# Side-chain preferences of a minibinder for a DivIVA domain-containing protein

The target is a bacterial DivIVA domain-containing protein, or possibly one domain of it. Its site combines an exposed β-strand edge with a largely hydrophobic surface formed by neighbouring helices.

Target sequence: MESKLEHLIEKIKTDGIAEAQKSAAEIAKVAKKEADGIIKKAKADAEQIITDAGKEADKLKANAESALKQASRDTVLVTKEKLLKLFDAAFKKELGSTLSPEFVKELIVKIVDSWGRDKNLEVLVSDKDLKQLQDLVFAQGRAGLKDTVTIKVDKGISKGFRVGLKDNDVYYDFTDESIAEFLGEFLNPGIREILDRA

Starting 81-residue binder: MKKLVLRLTPPSDFDPEDIDPELAKEYLEIIIEILEEMYERHTSSGFSEAFREAREELRELFDRFDSGDDFDFWPVIEEED

In silico complex, binder last:
Amino acid sequence: MESKLEHLIEKIKTDGIAEAQKSAAEIAKVAKKEADGIIKKAKADAEQIITDAGKEADKLKANAESALKQASRDTVLVTKEKLLKLFDAAFKKELGSTLSPEFVKELIVKIVDSWGRDKNLEVLVSDKDLKQLQDLVFAQGRAGLKDTVTIKVDKGISKGFRVGLKDNDVYYDFTDESIAEFLGEFLNPGIREILDRA
Amino acid sequence: MKKLVLRLTPPSDFDPEDIDPELAKEYLEIIIEILEEMYERHTSSGFSEAFREAREELRELFDRFDSGDDFDFWPVIEEED
Repeated sequence: MESKLEHLIEKIKTDGIAEAQKSAAEIAKVAKKEADGIIKKAKADAEQIITDAGKEADKLKANAESALKQASRDTVLVTKEKLLKLFDAAFKKELGSTLSPEFVKELIVKIVDSWGRDKNLEVLVSDKDLKQLQDLVFAQGRAGLKDTVTIKVDKGISKGFRVGLKDNDVYYDFTDESIAEFLGEFLNPGIREILDRA
Repeated sequence: MKKLVLRLTPPSDFDPEDIDPELAKEYLEIIIEILEEMYERHTSSGFSEAFREAREELRELFDRFDSGDDFDFWPVIEEED
């Protein structure tokens, strides 16, 4: 009777311990599964953060490179404009000293002789030079040129002259402004080439 | 009014037959004379070599204007605004 009771008590203990061990193993299995899920999510989040930071860095770099290229082009254009203005002013100064009333008179007389005295010519000059050029051109045995040569004011002229046939609407331009513009165009390709190499 | 001037690149509608070759050569001769005077007066200036080079190219254009060759410069007629 006591031997049967002792076996029953021992069986109850062993069954209770086995059930507790089974429950503990299940809790540990669920806890491990949850821990693995937390680690997986943390790794995925970290990878996303790194990927997003890389994309932002690439975008910032591309924007900075674009801005630098545009600033470089703008600087070259401003520098070119300033250099061309300086050359234009220098050419006009040299042309102004070259196109003296005496030299302009020599050119007008040469044109009259070349084009023929039977043609009616109109010469356009500045208001500052008008009187002196009339005196020079029609001086000393050339007074007869007044019959075929008319010298007039053109307010757009600083130095030099324009000349044409009186009934023609095309004038040959020998002004400081026109010639300086041509000389500036002559230099422009060379300046552009130098600046483009920089 | 219309003006005869020099240009590096003629406008796209430029027709060389619109310009009398003898009048173009007379225009170029006077421009060359102005550039020669500038060179002679300003041989020590910073731009005397540019004047010399422009003169040489205009003389080549003057000598060969009728040939139909391509040149860097052309006499063109422009409107005055």

All structures and binding effects here are computed and await experimental confirmation. Each trial mutates the template, the best design so far. Mutated positions belong to the binder, and their contact partners to the target.

## The first helix and first strand

Trial 1 introduces p.Glu37Gln in the first helix, where Glu37 rests against target Thr98 and Phe103. With this mutation, the complex is predicted to form about as readily. Gln37 keeps both contacts, suggesting that the negative charge is dispensable in this pose.

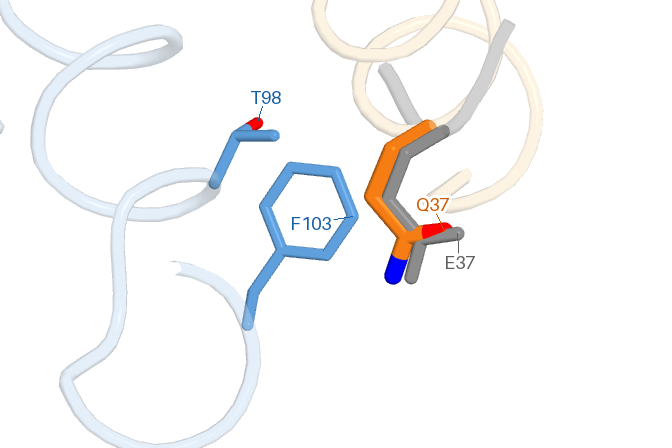
The p.Glu37Gln mutation beside target Thr98 and Phe103, with the old side chain gray, the new one orange and target residues blue. Each close-up shows one of several predicted models, with close polar atoms joined by dashes; a bond that most other predictions lack is treated as absent in the text.

Trial 2 combines p.Lys3Met and p.Leu23Trp. Strand residue Lys3 touches target Asp173 near the like-charged Arg162, while helix residue Leu23 touches Tyr172. Bearing both substitutions, the binder is predicted to bind far less strongly. Met3 meets Tyr171, Trp23 adds Trp115 and Leu165, and the strand's backbone pairing slips. The indole may be too bulky, but neither mutation is isolated.

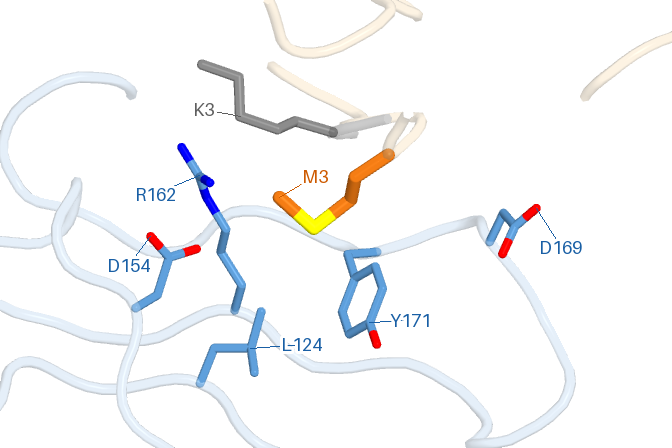
The p.Lys3Met mutation with target Leu124, Asp154, Arg162, Asp169 and Tyr171, the old binder overlaid on the new pose.

Trial 3 makes p.Leu6Phe, at a strand position that contacts target Phe182. In this variant, the modelled interaction is weakened. Phe6 still reaches Phe182, but binder Lys2 and Val5 lose packing contacts, so the ring may disturb the strand's fit.

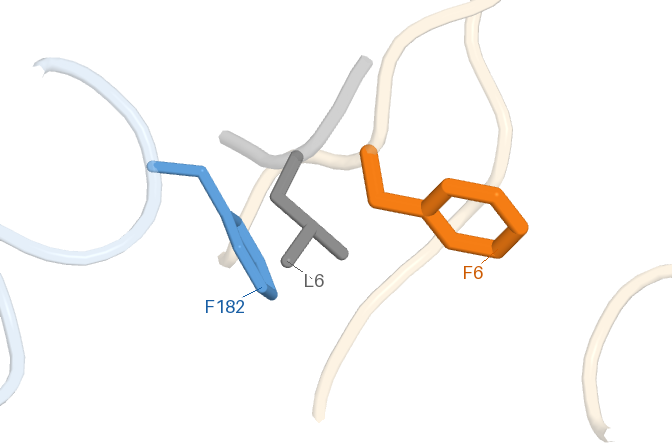
The p.Leu6Phe mutation beside target Phe182.

Trial 4 applies p.Glu26Ala to a helix residue that hydrogen-bonds to target Trp115. Predicted binding afterwards is about the same. Ala26 lies against Trp115 instead, so the hydrogen bond apparently adds little.

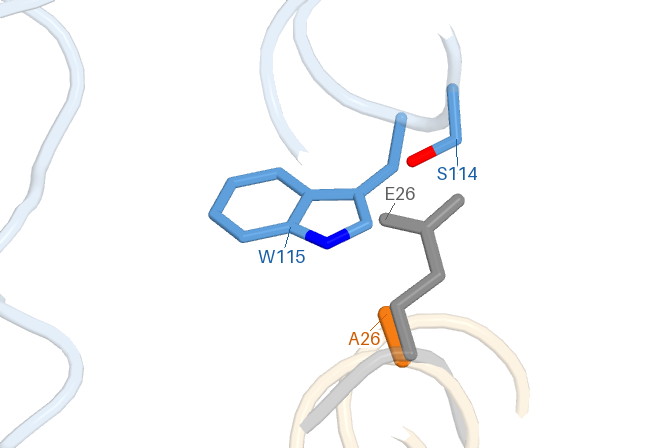
The p.Glu26Ala mutation near target Ser114 and Trp115.

## Along the strand edge

Trial 5 pairs p.Lys3Arg with p.Leu4Tyr. Lys3 lies by target Arg162 and Asp173; Leu4 touches Tyr172 and makes backbone hydrogen bonds to Tyr171 and Asp173. The variant is predicted to bind less avidly than the template. Arg3 stays near Arg162, while Tyr4 contacts Val170 and loses the Asp173 bond, suggesting a looser strand pairing.

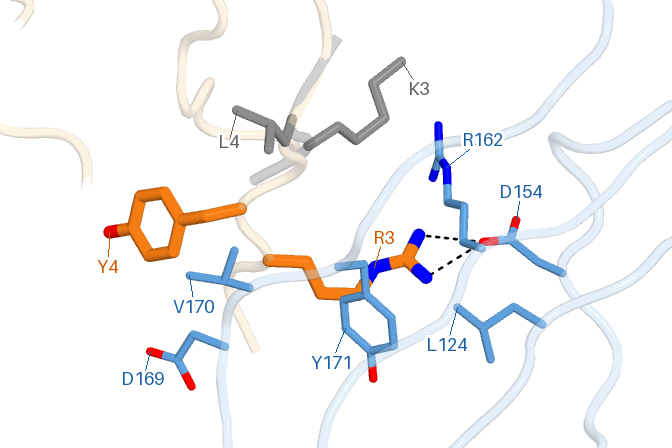
The p.Leu4Tyr and p.Lys3Arg mutations with target Leu124, Asp154, Arg162 and Asp169 to Tyr171, the old binder overlaid on the new pose.

Trial 6 combines p.Leu4His, at the same strand position, with p.Tyr27Arg. Helix residue Tyr27 covers target Tyr172, Asp173 and Phe174 and hydrogen-bonds to the Asp173 backbone. The pair is expected to render the binder less potent at binding. The pose shifts, His4 pairs with Asp169 and Tyr171, and Arg27 lacks the backbone bond. Either polar replacement could suit this aromatic patch poorly.

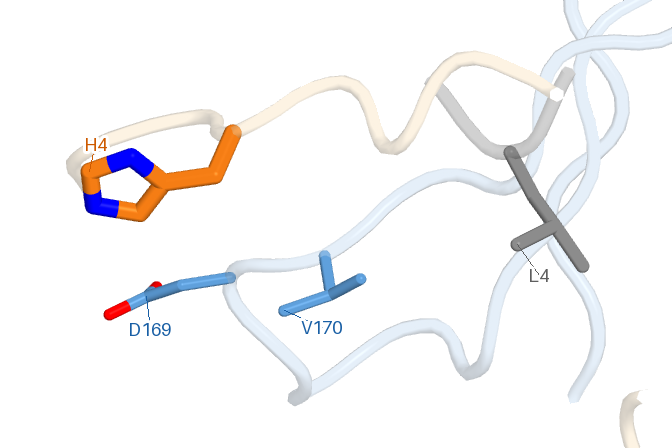
The p.Leu4His mutation with target Asp169 and Val170, the old binder overlaid on the new pose.

Trial 7 tests p.Lys3Arg alone, replacing the lysine beside target Arg162 and Asp173. If the binder undergoes this change, the complex is predicted to form about as readily. Arg3 gains a salt bridge to Asp173, perhaps offset by continued repulsion from Arg162. This points to Tyr4 as the likelier liability in trial 5.

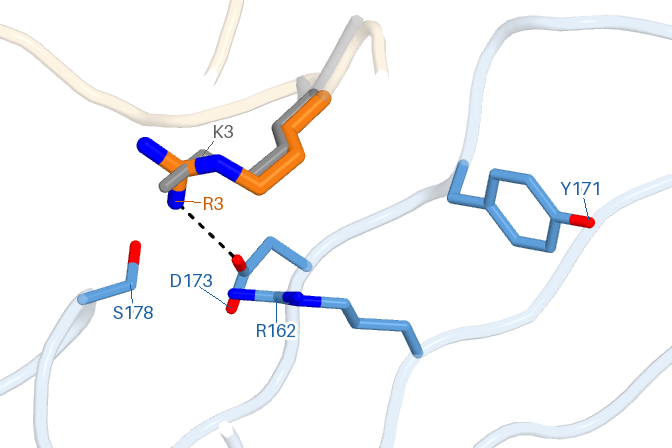
The p.Lys3Arg mutation among target Arg162, Tyr171, Asp173 and Ser178.

Trial 8 joins p.Leu8Phe and p.Tyr27His. Strand residue Leu8 touches target Glu185, and Tyr27 spans Tyr172 to Phe174. Carrying both, the binder is predicted to bind less strongly. Phe8 meets Phe182 and Phe186, while binder Leu58 loses Phe182. His27 keeps the backbone bond but loses packing on Tyr172 and Asp173. Crowding by Phe8 or reduced coverage by His27 could be responsible.

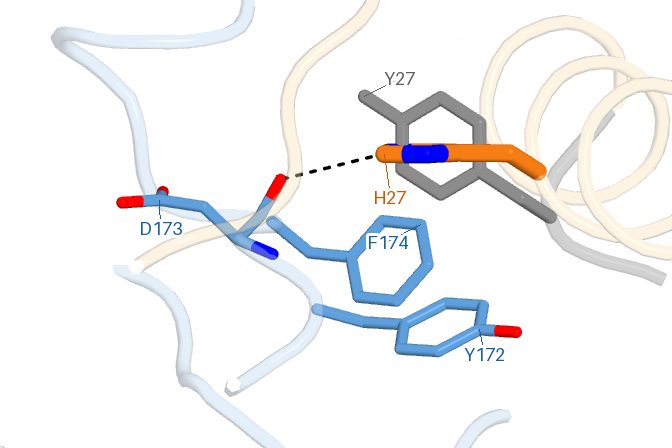
The p.Tyr27His mutation beside target Tyr172, Asp173 and Phe174.

Trial 9 makes p.Lys2Val just before the strand. Lys2 touches target Asp169 and Val170 and forms backbone hydrogen bonds with Asp169 and Tyr171. In this variant, the computed interaction is greatly weakened. Val2 holds no stable contact and the pose shifts, suggesting that lysine helps anchor this arrangement of the strand.

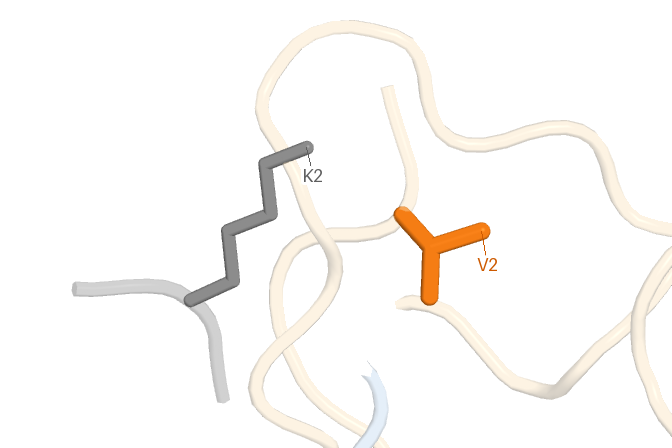
The p.Lys2Val mutation, the old binder overlaid on the new pose, with no target residue close enough to draw.

## The helical surface and adjoining strand

Trial 10 combines p.Lys3Gln with p.Ile30Leu. Lys3 neighbours target Arg162 and Asp173, and helix residue Ile30 sits against Leu107, Ile111 and Phe174. Predicted binding after these mutations is weaker. Gln3 only grazes the target, and Leu30 loses Leu107. Reduced packing at either position could explain the decline.

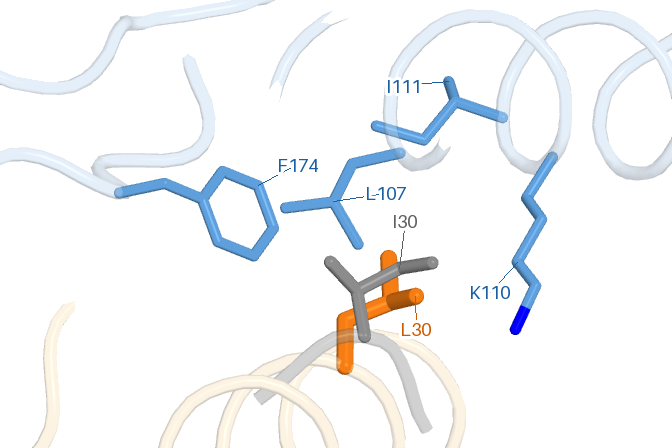
The p.Ile30Leu mutation among target Leu107, Lys110, Ile111 and Phe174.

Trial 11 introduces p.Phe51Tyr in the second helix, where Phe51 contacts target Phe91. The variant is predicted to bind more avidly and becomes the template. Tyr51 retains Phe91, adds Leu183 and hydrogen-bonds to Glu94, while binder Ser45 and His42 form new hydrogen bonds nearby. The hydroxyl probably suits this boundary between hydrophobic and polar surface.

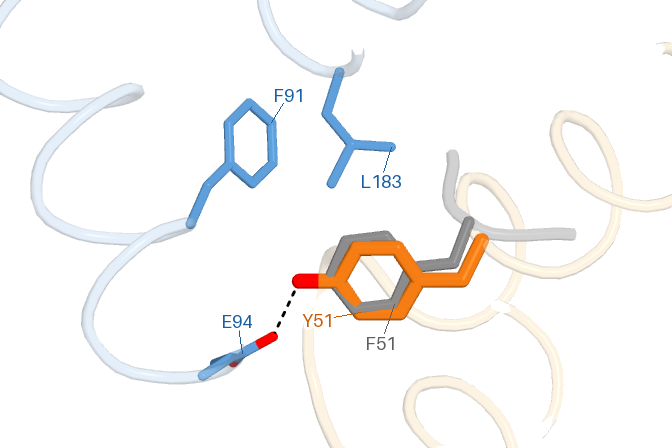
The p.Phe51Tyr mutation with target Phe91, Glu94 and Leu183.

Trial 12 pairs p.Leu6Ile with p.Ala54Gly. Leu6 touches target Phe182, and Ala54, in the second helix, touches Phe186. Together they are expected to make the binder far less potent at binding. The pose shifts, Ile6 moves to Val170, Tyr171 and Tyr172, and Gly54 makes only marginal contact. Glycine may destabilize the helix, although its effect cannot be separated from that of Ile6.

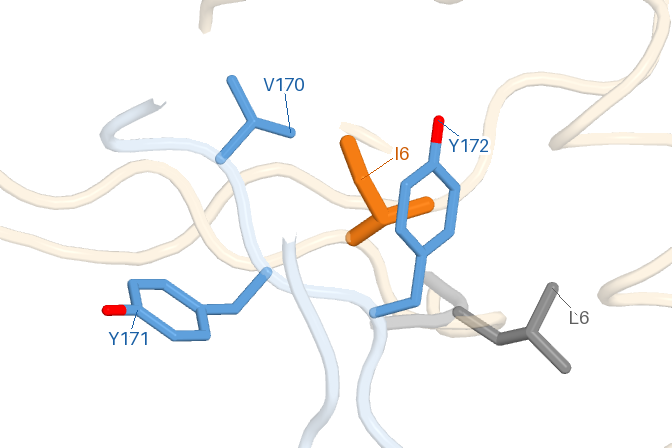
The p.Leu6Ile mutation with target Val170, Tyr171 and Tyr172, the old binder overlaid on the new pose.

Trial 13 applies p.Phe47Thr to a second-helix residue lying against target Phe87, Ala90 and Phe91. With this mutation, the complex is predicted to form less readily. Thr47 keeps Phe91 and hydrogen-bonds to Glu94, which apparently does not compensate for the ring's broader hydrophobic contact.

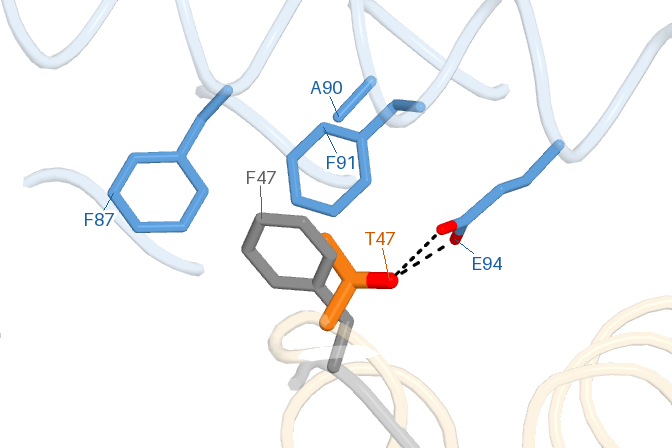
The p.Phe47Thr mutation with target Phe87, Ala90, Phe91 and Glu94.

Trial 14 makes p.Glu37Lys, where the glutamate still touches target Thr98 and Phe103. Bearing this substitution, the binder is predicted to bind far less strongly. Lys37 keeps both partners, so its own contacts do not explain the loss. Since glutamine was tolerated earlier, the added positive charge is a plausible cause.

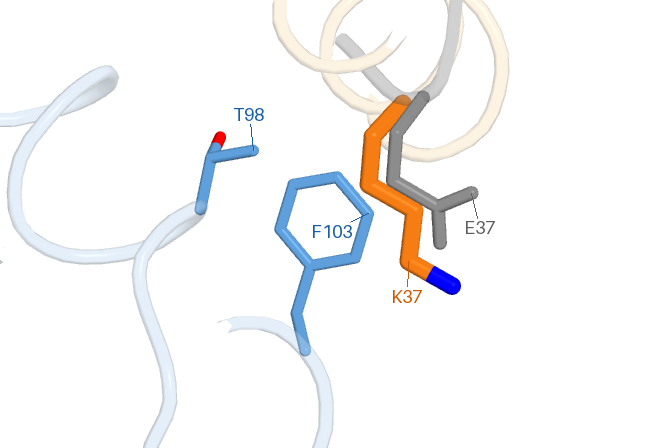
The p.Glu37Lys mutation beside target Thr98 and Phe103.

## The centre of the site

Trial 15 combines p.Lys3Tyr and p.Ile30Trp. Lys3 remains by target Arg162 and Asp173, while Ile30 now contacts Leu107, Lys110, Ile111 and Phe174. In this variant, the modelled interaction is greatly weakened. Tyr3 hydrogen-bonds to Arg162 and touches Tyr171, and Trp30 loses Leu107. Tryptophan may fit this groove poorly, but Tyr3 could also contribute.

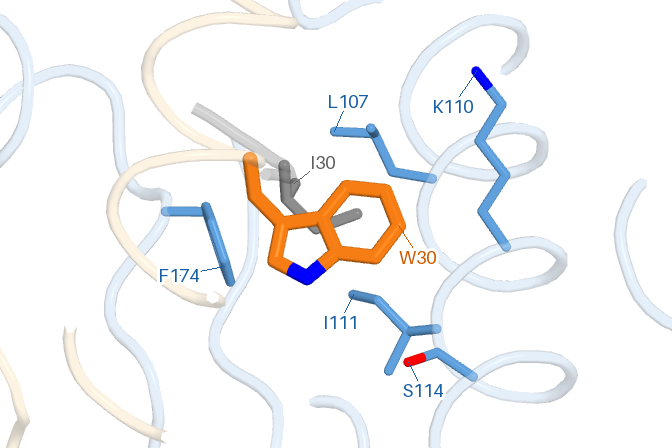
The p.Ile30Trp mutation among target Leu107, Lys110, Ile111, Ser114 and Phe174.

Trial 16 pairs p.Ile31Trp with p.Ile34Val in the first helix. Both isoleucines touch target Phe174 and Ile179, and Ile34 also reaches Leu99, Phe103 and Leu107. Predicted binding after these mutations is stronger, and the variant becomes the template. Trp31 adds Phe182, while Val34 retains only Leu107 and Phe174. The pose shifts: binder Leu4 replaces Lys2 in pairing with Asp169, and Lys3 forms a salt bridge with Asp154. The smaller valine may make room for the indole, though neither is tested alone. A similar strand slip accompanied predicted losses earlier, so it is unlikely to explain the gain by itself.

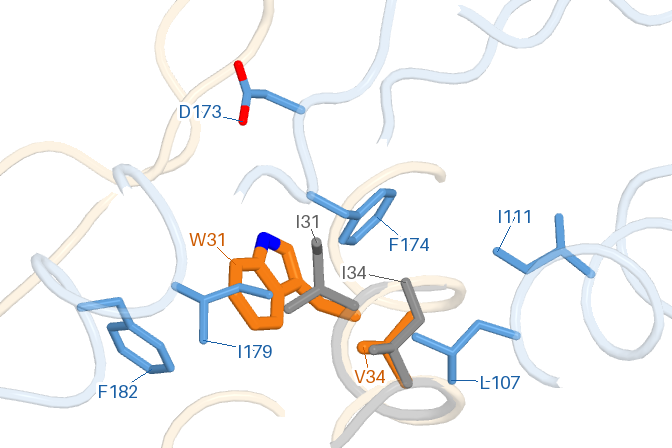
The p.Ile34Val and p.Ile31Trp mutations with target Leu107, Ile111, Asp173, Phe174, Ile179 and Phe182, the old binder overlaid on the new pose.

Trial 17 combines p.Lys3Arg and p.Ile30Met. Lys3 now bridges to target Asp154 and touches Tyr171, while Ile30 contacts Ile111, Trp115, Tyr172 and Phe174. The variant is expected to bind less avidly than the template. Met30 keeps those partners, but Arg3 trades Asp154 for Asp173 and the strand slides back toward its earlier pairing. Arginine, tolerated before, may suit the new pose less well, or the flexible methionine may carry a cost.

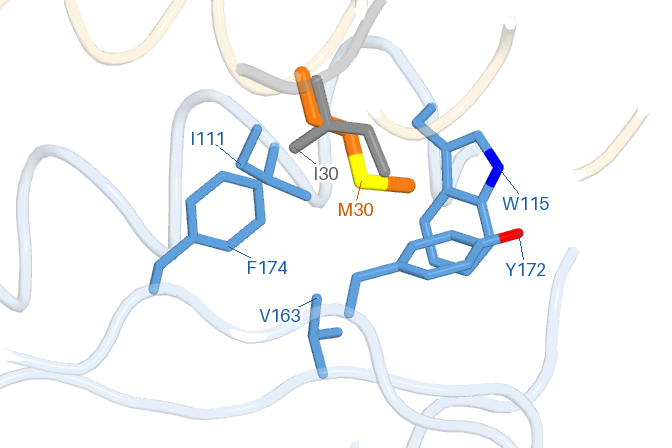
The p.Ile30Met mutation among target Ile111, Trp115, Val163, Tyr172 and Phe174.

## What the target wants from a binder

The best design comes from trial 16 and carries p.Ile31Trp, p.Ile34Val and p.Phe51Tyr. It is predicted to bind far better than the starting binder, with a confidently modelled interface.

Final sequence: MKKLVLRLTPPSDFDPEDIDPELAKEYLEIWIEVLEEMYERHTSSGFSEAYREAREELRELFDRFDSGDDFDFWPVIEEED

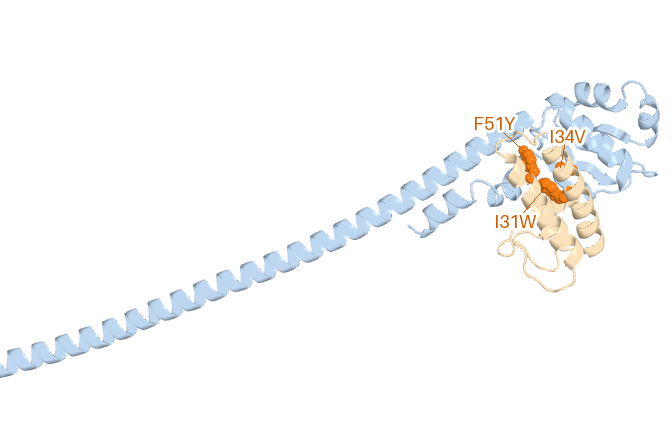
The final complex, with the target pale blue, the binder pale orange and the side chains that differ from the start as orange spheres.

The predictions favor a binder strand that pairs with target Asp169, Tyr171 and Asp173 through the backbones of Leu4 and Leu6, with Lys3 reaching target Asp154. In the first helix, they favor Tyr27 for its ring and hydrogen bond, Ile30 for compact hydrophobic packing, and a large Trp31 together with a small Val34, all around target Phe174.

In the second helix, they favor aromatic Phe47 against target Phe91, and tyrosine at position 51, although the latter keeps only its contact with target Leu183 in the final pose. Binder Glu26 and Glu37 tolerate alanine and glutamine, respectively, in the starting pose, but both make additional contacts in the final one.

The predictions disfavor lysine at binder position 37, threonine at 47, phenylalanine at 6 and, in the starting pose, valine at 2. Replacements at 4, 8, 23, 27, 30 and 54 fare poorly only in paired mutations, so they warrant caution without being individually ruled out.